Designing an antibody Fv against a Mucorales RlpA-like protein

The target is an RlpA-like double-psi beta-barrel domain-containing protein from Mucorales.

Target sequence: MRKRGGKSSGSTSGSFSGTGTWFIPSTEGGSEGACGGNNKDNAPIVAMNKEQYGDTSSKSQWCGKKLKITSGGKSTTATVTDACPECKKGDLDLTTAVFKKLGDLDKGVLDITWEVAGDD

Starting Fv, numbered sequentially along each chain: VH: QVQLQQSGAEVKKPGESLKISCEASGYSVAHLYVGWVRQMPGKGLEWMGIINIDRGKTRYSPPFQGQVTITADRSITTAYLEWSSLKASDTAMYYCARLYVLDNFYLLDPWGQGTLVTVSS VL: DIQMTQSPDSLAVSLGERATINCESSQTLFDEDDGEDKLAWYQQKPGQPPKLLISWLSPNESGVPDRFSGSGSGTSFTLTISSLQAEDVAVYYCQQYLDGYWTFGQGTRLEIK

Structure prediction before any mutation:
Amino acid sequence: MRKRGGKSSGSTSGSFSGTGTWFIPSTEGGSEGACGGNNKDNAPIVAMNKEQYGDTSSKSQWCGKKLKITSGGKSTTATVTDACPECKKGDLDLTTAVFKKLGDLDKGVLDITWEVAGDD
Amino acid sequence: QVQLQQSGAEVKKPGESLKISCEASGYSVAHLYVGWVRQMPGKGLEWMGIINIDRGKTRYSPPFQGQVTITADRSITTAYLEWSSLKASDTAMYYCARLYVLDNFYLLDPWGQGTLVTVSS
Amino acid sequence: DIQMTQSPDSLAVSLGERATINCESSQTLFDEDDGEDKLAWYQQKPGQPPKLLISWLSPNESGVPDRFSGSGSGTSFTLTISSLQAEDVAVYYCQQYLDGYWTFGQGTRLEIK
Repeated sequence: MRKRGGKSSGSTSGSFSGTGTWFIPSTEGGSEGACGGNNKDNAPIVAMNKEQYGDTSSKSQWCGKKLKITSGGKSTTATVTDACPECKKGDLDLTTAVFKKLGDLDKGVLDITWEVAGDD
Repeated sequence: QVQLQQSGAEVKKPGESLKISCEASGYSVAHLYVGWVRQMPGKGLEWMGIINIDRGKTRYSPPFQGQVTITADRSITTAYLEWSSLKASDTAMYYCARLYVLDNFYLLDPWGQGTLVTVSS
Repeated sequence: DIQMTQSPDSLAVSLGERATINCESSQTLFDEDDGEDKLAWYQQKPGQPPKLLISWLSPNESGVPDRFSGSGSGTSFTLTISSLQAEDVAVYYCQQYLDGYWTFGQGTRLEIK
């Protein structure tokens, strides 16, 4: 009987791990992010993987949340403003402003862990 | 060394279709952005648009939206510029260039050698 | 849609003399998110593709000679060649890259006087 455990998908709590990539919002189709705002190229923002974001044509429960993202002992914060349809669960697509605080842009990918900033 | 190699010069008639290419070598396909620039005879540089070769997503400069199609084949790290029906006013040199991100700067480096397209009746 | 206007359209400068090329944008190029002006300079020598000349980065990158320098902010920018060399004969373009609506200036042709 799954009454207490019926909600696990779409949770915004906890710690996650995956691959961090980077993108340039203005070079992607349409200027409006999935969360409804215009994403600036150098803003500290993140596009959430589709599995956790949910329906990418609408505003997610993740929108506006600040994430603490860690890779290789370095950490930074970024705000969820978009969805990444190509990304798998646990993955994040980061603006260059975020990615470069965690590793070299030339590497293209990072192993990341992340959580909602201030999440216990 | 990273390089962009463009397809050869084209001589076409109005109404014909055309697809020219820009092959990137020495790059991982990850985060490979290629832009297209038109230079009409005796004129300056005009930004046409850009593609993320890895993801196939594009952004067009407004004057070129609906006038050309930018596509890619990620398996051979190649971007394309395509016309369904050429006009004489499409006569120009077409350059591709890679978007190079350095710190906070988005720069076009390197450039391809150019593809001359001549459209005449 | 940010318009970029260069001046002069052409100039002739004697070898070893200073050349100055100006670029004006119709809107500020300052990006408040990272505190940088989003402008670059390109050089196109006769018969060649354009070549990146200057971002606001260290002159030790990409083999650009020390005689080239950029200055300015907001809407007004200047490319200076402190001592003109024969190989500097080219058309110079400024280019803005704020938020993906990238545009070039019309170009400034530099010749030897």

All structures and binding outcomes here are computed predictions, not measurements.

The first candidate combines heavy-chain R55N with light-chain E32G. Arg55 hydrogen-bonds to target Thr21 and forms a salt bridge with target Asp93, while Glu32 has no stable contact. What would you anticipate for binding?

Prediction: A large decline. The Fv can no longer be placed reliably on the target. Losing the salt bridge is a plausible cause, though neither mutation is tested alone.

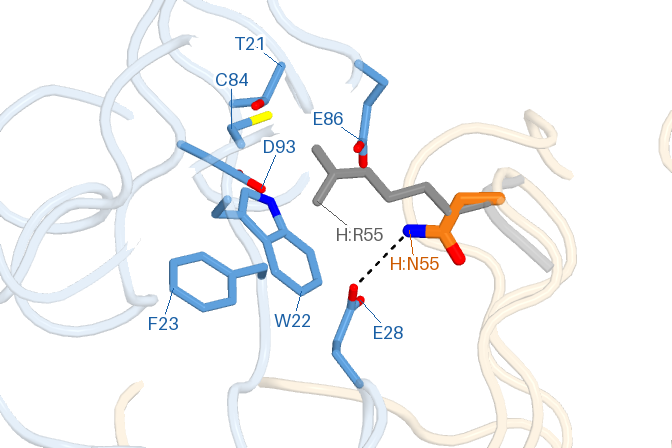
Heavy-chain R55N near target Thr21 and Asp93, with the old side chain gray, the new one orange and target residues blue. Throughout, dashed lines are the polar contacts of just the one model drawn; the description keeps to bonds found in a majority of the models.

Light-chain Gly100 only grazes target Ser26. How is binding affected by G100S?

Prediction: Negatively. Serine rests against Ser26, but heavy-chain Arg59 loses its contacts with target Ser26 and Thr27, and heavy-chain Asp103 loses its salt bridge. The added bulk may shift the Fv.

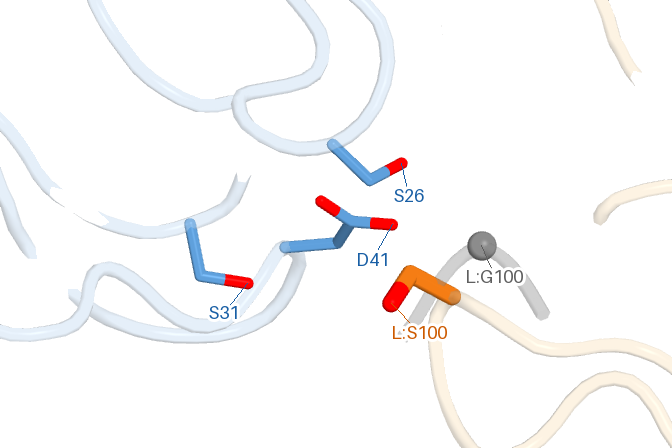
Light-chain G100S beside target Ser26, Ser31 and Asp41.

Heavy-chain His31 lies against target Trp22 and Gly108, hydrogen-bonding to the Trp22 backbone, while heavy-chain Asn52 hardly reaches target Glu28. Would you rate H31N with N52R as positive, negative or null for affinity?

Prediction: Positive, most likely, and this candidate becomes the parent for further mutations. Asn31 preserves the histidine's contacts. Arg52 bonds to the Trp22 backbone and bridges target Glu28 and Asp93. A cation between two acids could explain the gain, although the mutations arrive together.

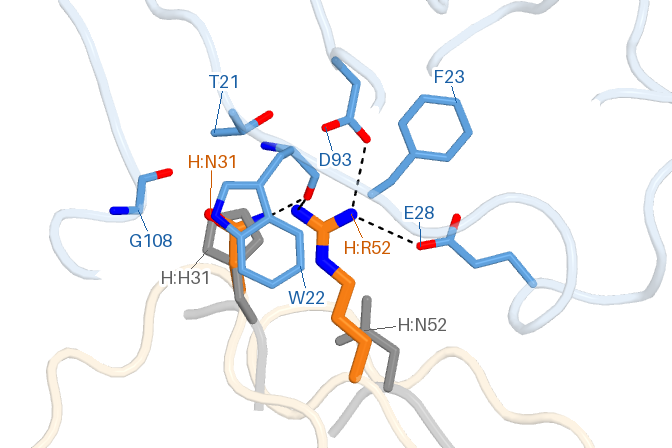
Heavy-chain H31N and N52R with target Trp22, Glu28, Asp93 and Gly108.

Heavy-chain Tyr33 sits against target Trp22 and Ile24, hydrogen-bonding to the Ile24 backbone and target Glu28. What happens to affinity when Y33W is combined with heavy-chain R52L, which replaces the bridging arginine?

Prediction: Affinity decreases sharply. No dependable bound arrangement emerges. Leucine cannot form salt bridges and tryptophan may crowd the site, so either could be responsible.

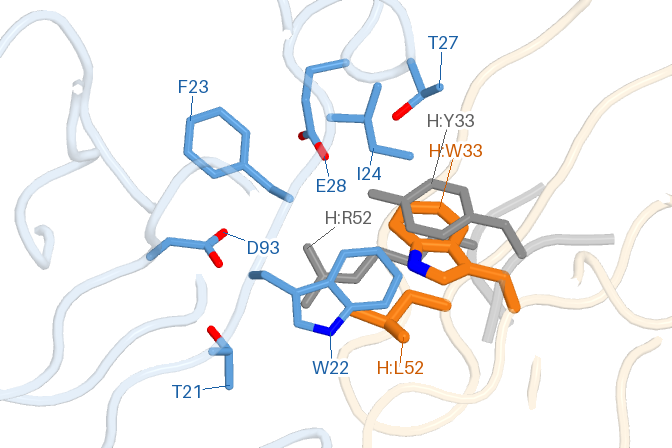
Heavy-chain Y33W and R52L with target Trp22, Ile24, Glu28 and Asp93.

In the parent, heavy-chain Thr58 brushes target Thr27 and Gly29. Does T58K leave affinity intact?

Prediction: Yes, affinity is about the same, and the parent is kept. Lysine makes only glancing contact with those residues and target Glu28. It forms no salt bridge, which suggests that added positive charge needs the proper geometry to help.

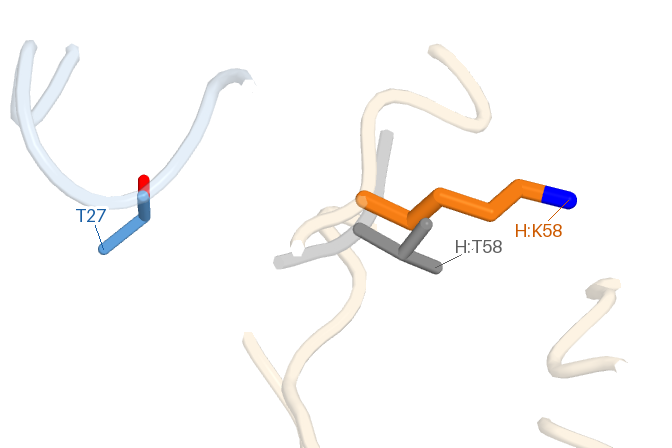
Heavy-chain T58K beside target Thr27.

Heavy-chain Y33L replaces the ring lying against target Trp22 and Ile24, and light-chain W102T replaces one against target Thr27. Which binds more tightly, this double mutant or the parent?

Prediction: The parent does. Leu33 retains only the Trp22 contact, Thr102 has no lasting partner, and heavy-chain Arg52 loses target Asp93. Both smaller side chains probably fill the interface less well.

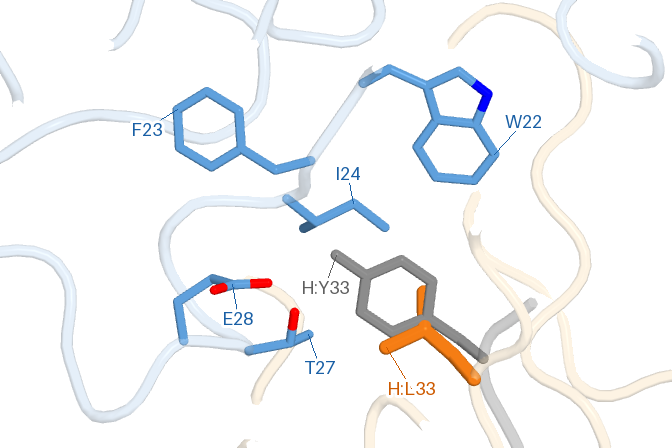
Heavy-chain Y33L with target Trp22, Ile24 and Glu28.

Heavy-chain Y33G, made alone, removes the side chain that meets target Trp22, Ile24 and Glu28. What outcome would you expect?

Prediction: A steep decline in binding. Glycine holds none of these contacts, and the binder also loses a salt bridge to target Glu86 and a hydrogen bond to target Asn42. This isolates Tyr33 as important, probably because it supplies both packing and hydrogen bonds.

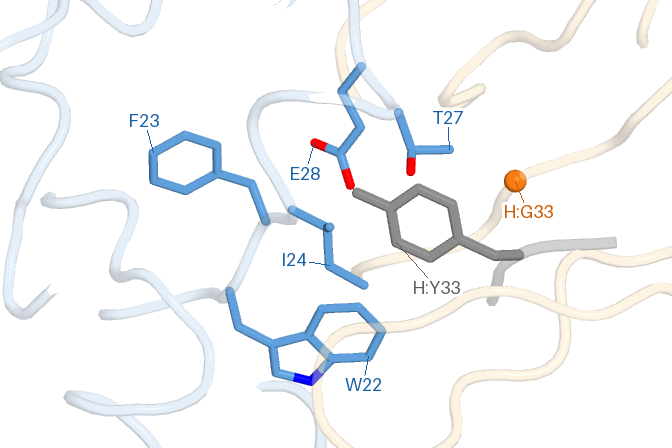
Heavy-chain Y33G with target Trp22, Ile24 and Glu28.

Heavy-chain Y33E replaces the same tyrosine, while light-chain D34E lengthens an aspartate that touches and hydrogen-bonds to target Asn42. How does the pair affect binding?

Prediction: Very negatively. Glu33 bonds to target Thr27 but sits near the negative charge of target Glu28, and light-chain Glu34 scarcely meets Asn42. Repulsion may compound the loss of the ring.

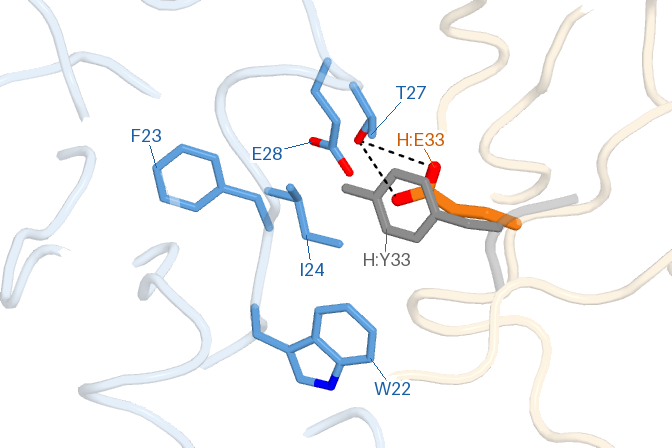
Heavy-chain Y33E with target Trp22, Thr27 and Glu28.

Heavy-chain Asp103 pairs with target Lys100. Heavy-chain Tyr106 lies against target Ile24 and Asp41 and hydrogen-bonds to target Thr96. Is D103E with Y106E positive, negative or null for affinity?

Prediction: Strongly negative, most likely. Glu103 loses the salt bridge, while Glu106 gives up Ile24 and Thr96 and presses against Asp41. Trading aromatic packing for two adjacent acids is a likely contributor.

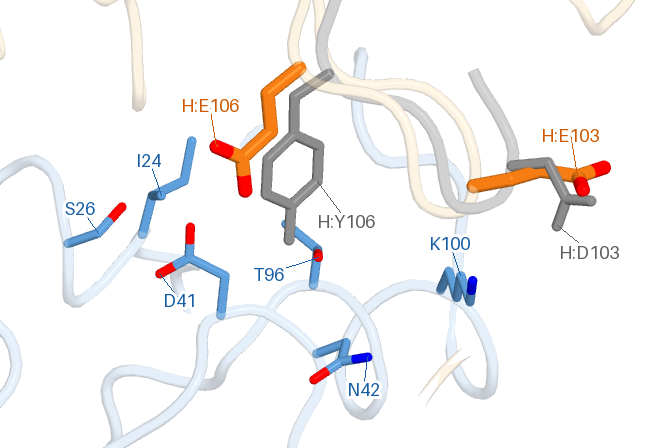
Heavy-chain D103E and Y106E with target Ile24, Asp41, Thr96 and Lys100.

Heavy-chain D103P removes the acid paired with target Lys100, and light-chain E32R reverses a charge that has no regular target partner. What is their effect on affinity?

Prediction: Affinity decreases. Pro103 settles against target Lys100 and Leu105, while light-chain Arg32 remains unengaged. The lost charge pair or proline's constraint on the loop may matter, but the contacts do not settle the cause.

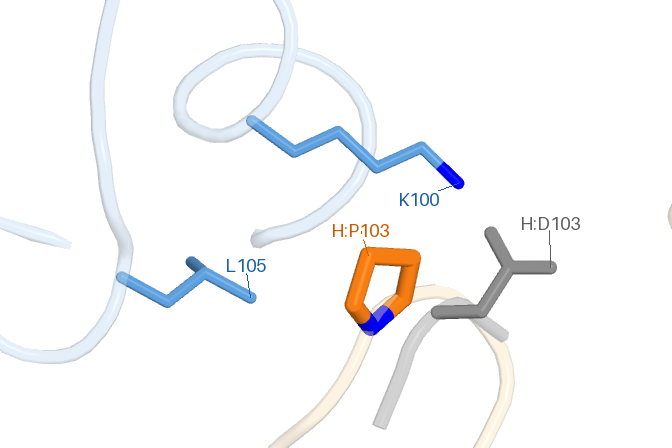
Heavy-chain D103P beside target Lys100 and Leu105.

Heavy-chain Y33W enlarges the ring at target Trp22 and Ile24. Heavy-chain R55M replaces an arginine that leans on target Glu86 and pairs with target Asp93. Does affinity survive the combination intact?

Prediction: No, it drops greatly. Trp33 keeps only the Trp22 contact. Met55 touches target Cys84 and Glu86 but cannot form a salt bridge. Nonpolar contact seems a poor substitute for the lost polar bonds.

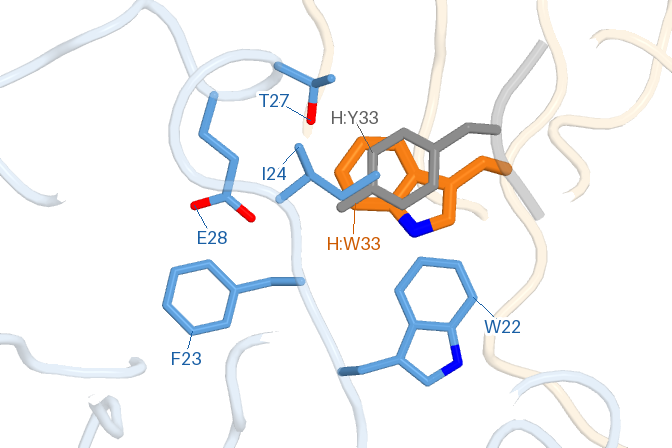
Heavy-chain Y33W with target Trp22, Ile24 and Glu28.

Heavy-chain Asn31 contacts target Trp22 and Gly108 and bonds to the Trp22 backbone. Which binds more tightly, the N31D candidate or the parent?

Prediction: The parent. Aspartate keeps both Trp22 interactions but loses Gly108. With the shape nearly unchanged, the cost may come from bringing negative charge toward an already acidic surface.

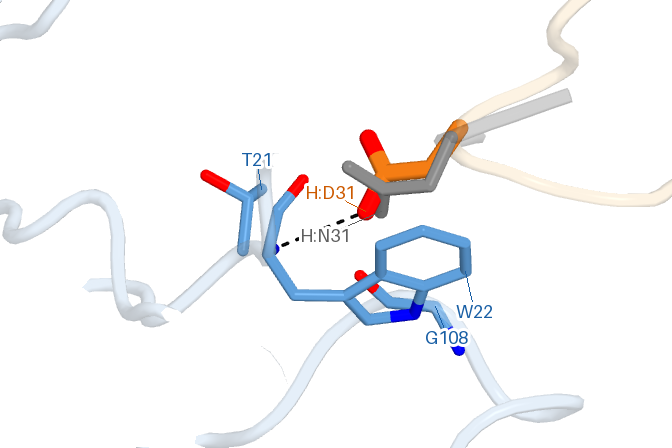
Heavy-chain N31D with target Thr21, Trp22 and Gly108.

Heavy-chain N31A trims that same asparagine at target Trp22, and heavy-chain N104G removes a side chain hydrogen-bonded to target Lys100. What would you anticipate from both together?

Prediction: An improvement in binding, making this the new parent. Ala31 still rests on Trp22, and Gly104 skims target Asn42 and Lys100. Heavy-chain Asp103 loses its salt bridge, but heavy-chain Ser28 bonds to the target's Lys107 backbone, heavy-chain Arg98 pairs with target Asp106, and heavy-chain Val101 meets target Thr96. Smaller residues may let the loops seat better, though the credit cannot be divided.

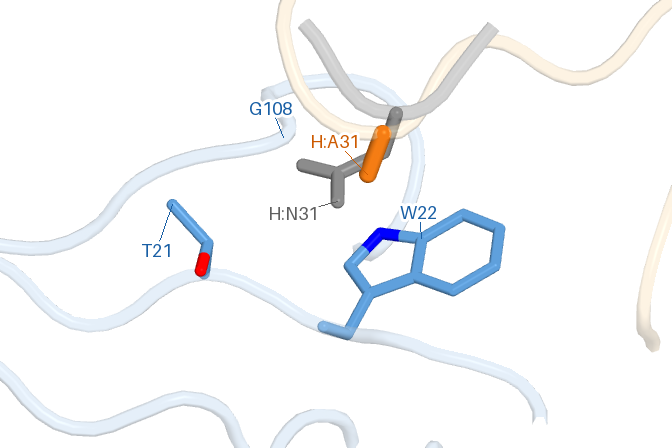
Heavy-chain N31A with target Thr21, Trp22 and Gly108.

Heavy-chain Ala31 now touches target Trp22, while heavy-chain Arg52 holds that residue's backbone along with target Glu28 and Asp93. Would you rate A31V with R52L as positive, negative or null?

Prediction: Strongly negative for affinity, most likely. Val31 maintains the Trp22 contact, whereas Leu52 loses all three polar interactions and merely brushes Glu28. That points toward the arginine, without excluding a cost from valine.

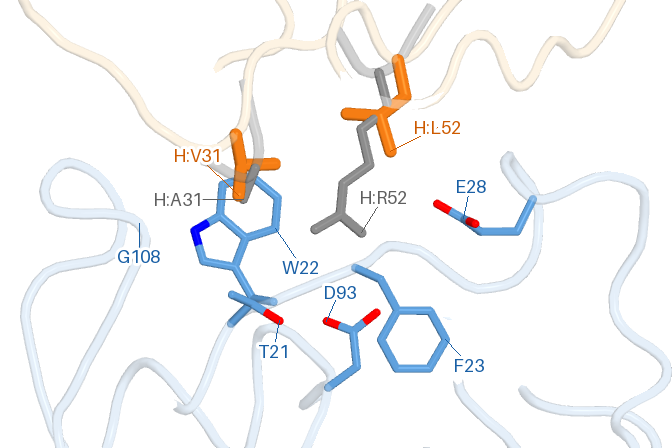
Heavy-chain A31V and R52L with target Trp22, Glu28 and Asp93.

Heavy-chain Gly56 makes no consistent contact with the target. What does G56S do to affinity?

Prediction: Affinity increases, and the mutation is carried forward. Ser56 has no consistent contact either, although heavy-chain Ala31 now reaches target Asp106. The contacts offer no clear explanation; serine might steady its loop.

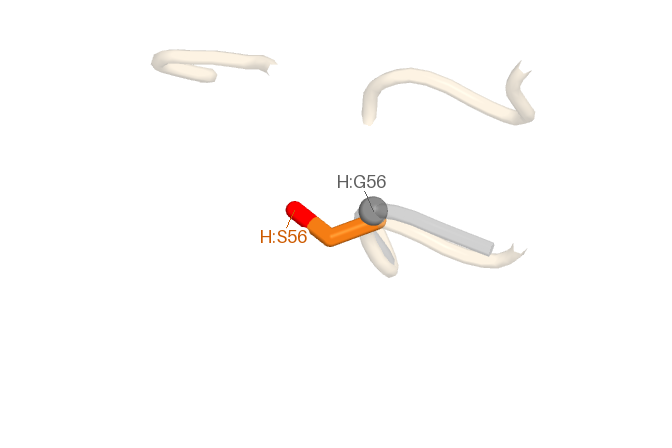
Heavy-chain G56S, with no target residue near enough to be drawn.

In this parent, heavy-chain Asp103 only grazes target Lys100, and the backbone of heavy-chain Gly104 hydrogen-bonds to target Asn42. Do D103I and G104Y together leave affinity intact?

Prediction: No, it falls steeply. Ile103 remains marginal and Tyr104 lies against Lys100, but the backbone bond disappears, as do the contacts between heavy-chain Tyr106 and target Asn42. The loop may need a small, flexible residue to approach closely.

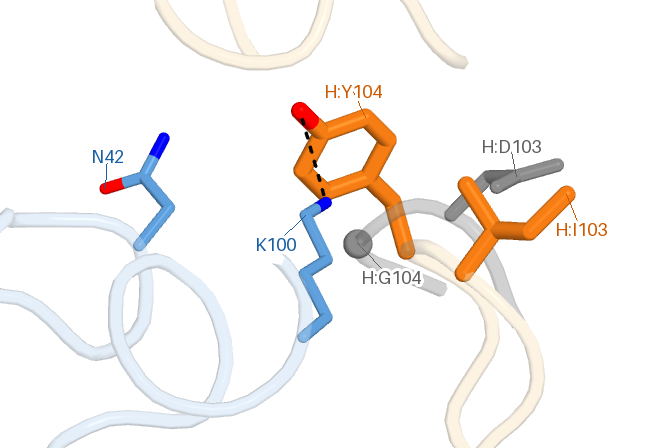
Heavy-chain D103I and G104Y with target Asn42 and Lys100.

Heavy-chain Tyr27 has no stable target contact, while heavy-chain Leu99 nestles against target Ile24. Which binds more tightly, the parent or a candidate carrying Y27F and L99P?

Prediction: The parent, by a wide margin. Phe27 just reaches target Asp106, and Pro99 only skims target Trp22 and Ile24. Heavy-chain Val101 and Tyr106 each lose a contact too, suggesting that proline distorts their loop, though it is not tested alone.

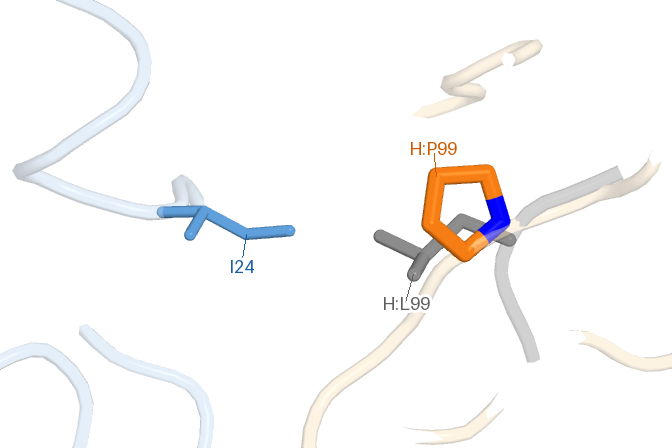
Heavy-chain L99P beside target Ile24.

The best design overall is the G56S candidate, which differs from the start by heavy-chain H31A, N52R, G56S and N104G. It is predicted to bind far better than the starting Fv, with a confidently modelled interface.

Final sequence: VH: QVQLQQSGAEVKKPGESLKISCEASGYSVAALYVGWVRQMPGKGLEWMGIIRIDRSKTRYSPPFQGQVTITADRSITTAYLEWSSLKASDTAMYYCARLYVLDGFYLLDPWGQGTLVTVSS VL: DIQMTQSPDSLAVSLGERATINCESSQTLFDEDDGEDKLAWYQQKPGQPPKLLISWLSPNESGVPDRFSGSGSGTSFTLTISSLQAEDVAVYYCQQYLDGYWTFGQGTRLEIK

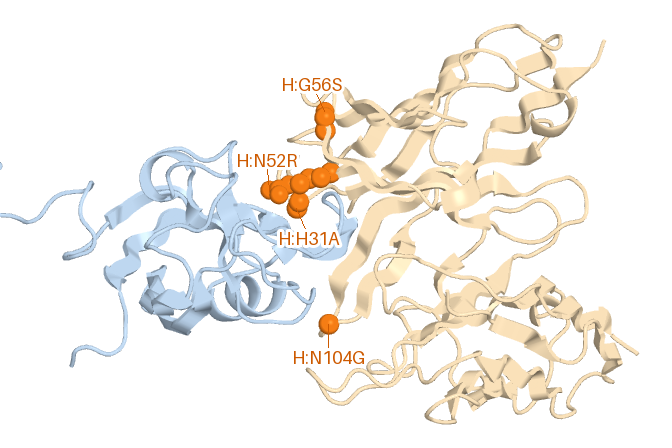
The final complex, with the target pale blue, the binder pale orange and side chains that differ from the start as orange spheres.

The predictions favor aromatic and nonpolar packing around target Trp22 and Ile24, supplied by heavy-chain Tyr33, Leu99, Val101 and Tyr106. Both tyrosines add hydrogen bonds. Every candidate replacing Tyr33 fares worse, although only glycine is tested alone.

They also favor well-placed positive charges facing target Glu28, Glu86 and Asp93, supplied by heavy-chain Arg52, Arg55 and Lys57, with heavy-chain Arg98 meeting target Asp106. Small residues at heavy-chain positions 31 and 104 are favored as a pair, as is serine at 56. Light-chain Asp31, Asp33 and Tyr97 add polar contacts along target Lys40 to Asn42, and glycine is preferred over serine at light-chain position 100.

The predictions argue against acids at heavy-chain positions 31, 33 and 106, uncharged replacements at 52 and 55, bulk at 104, and proline at 99 or 103. Most of these cautions come from paired mutations, so they are less certain for any single position.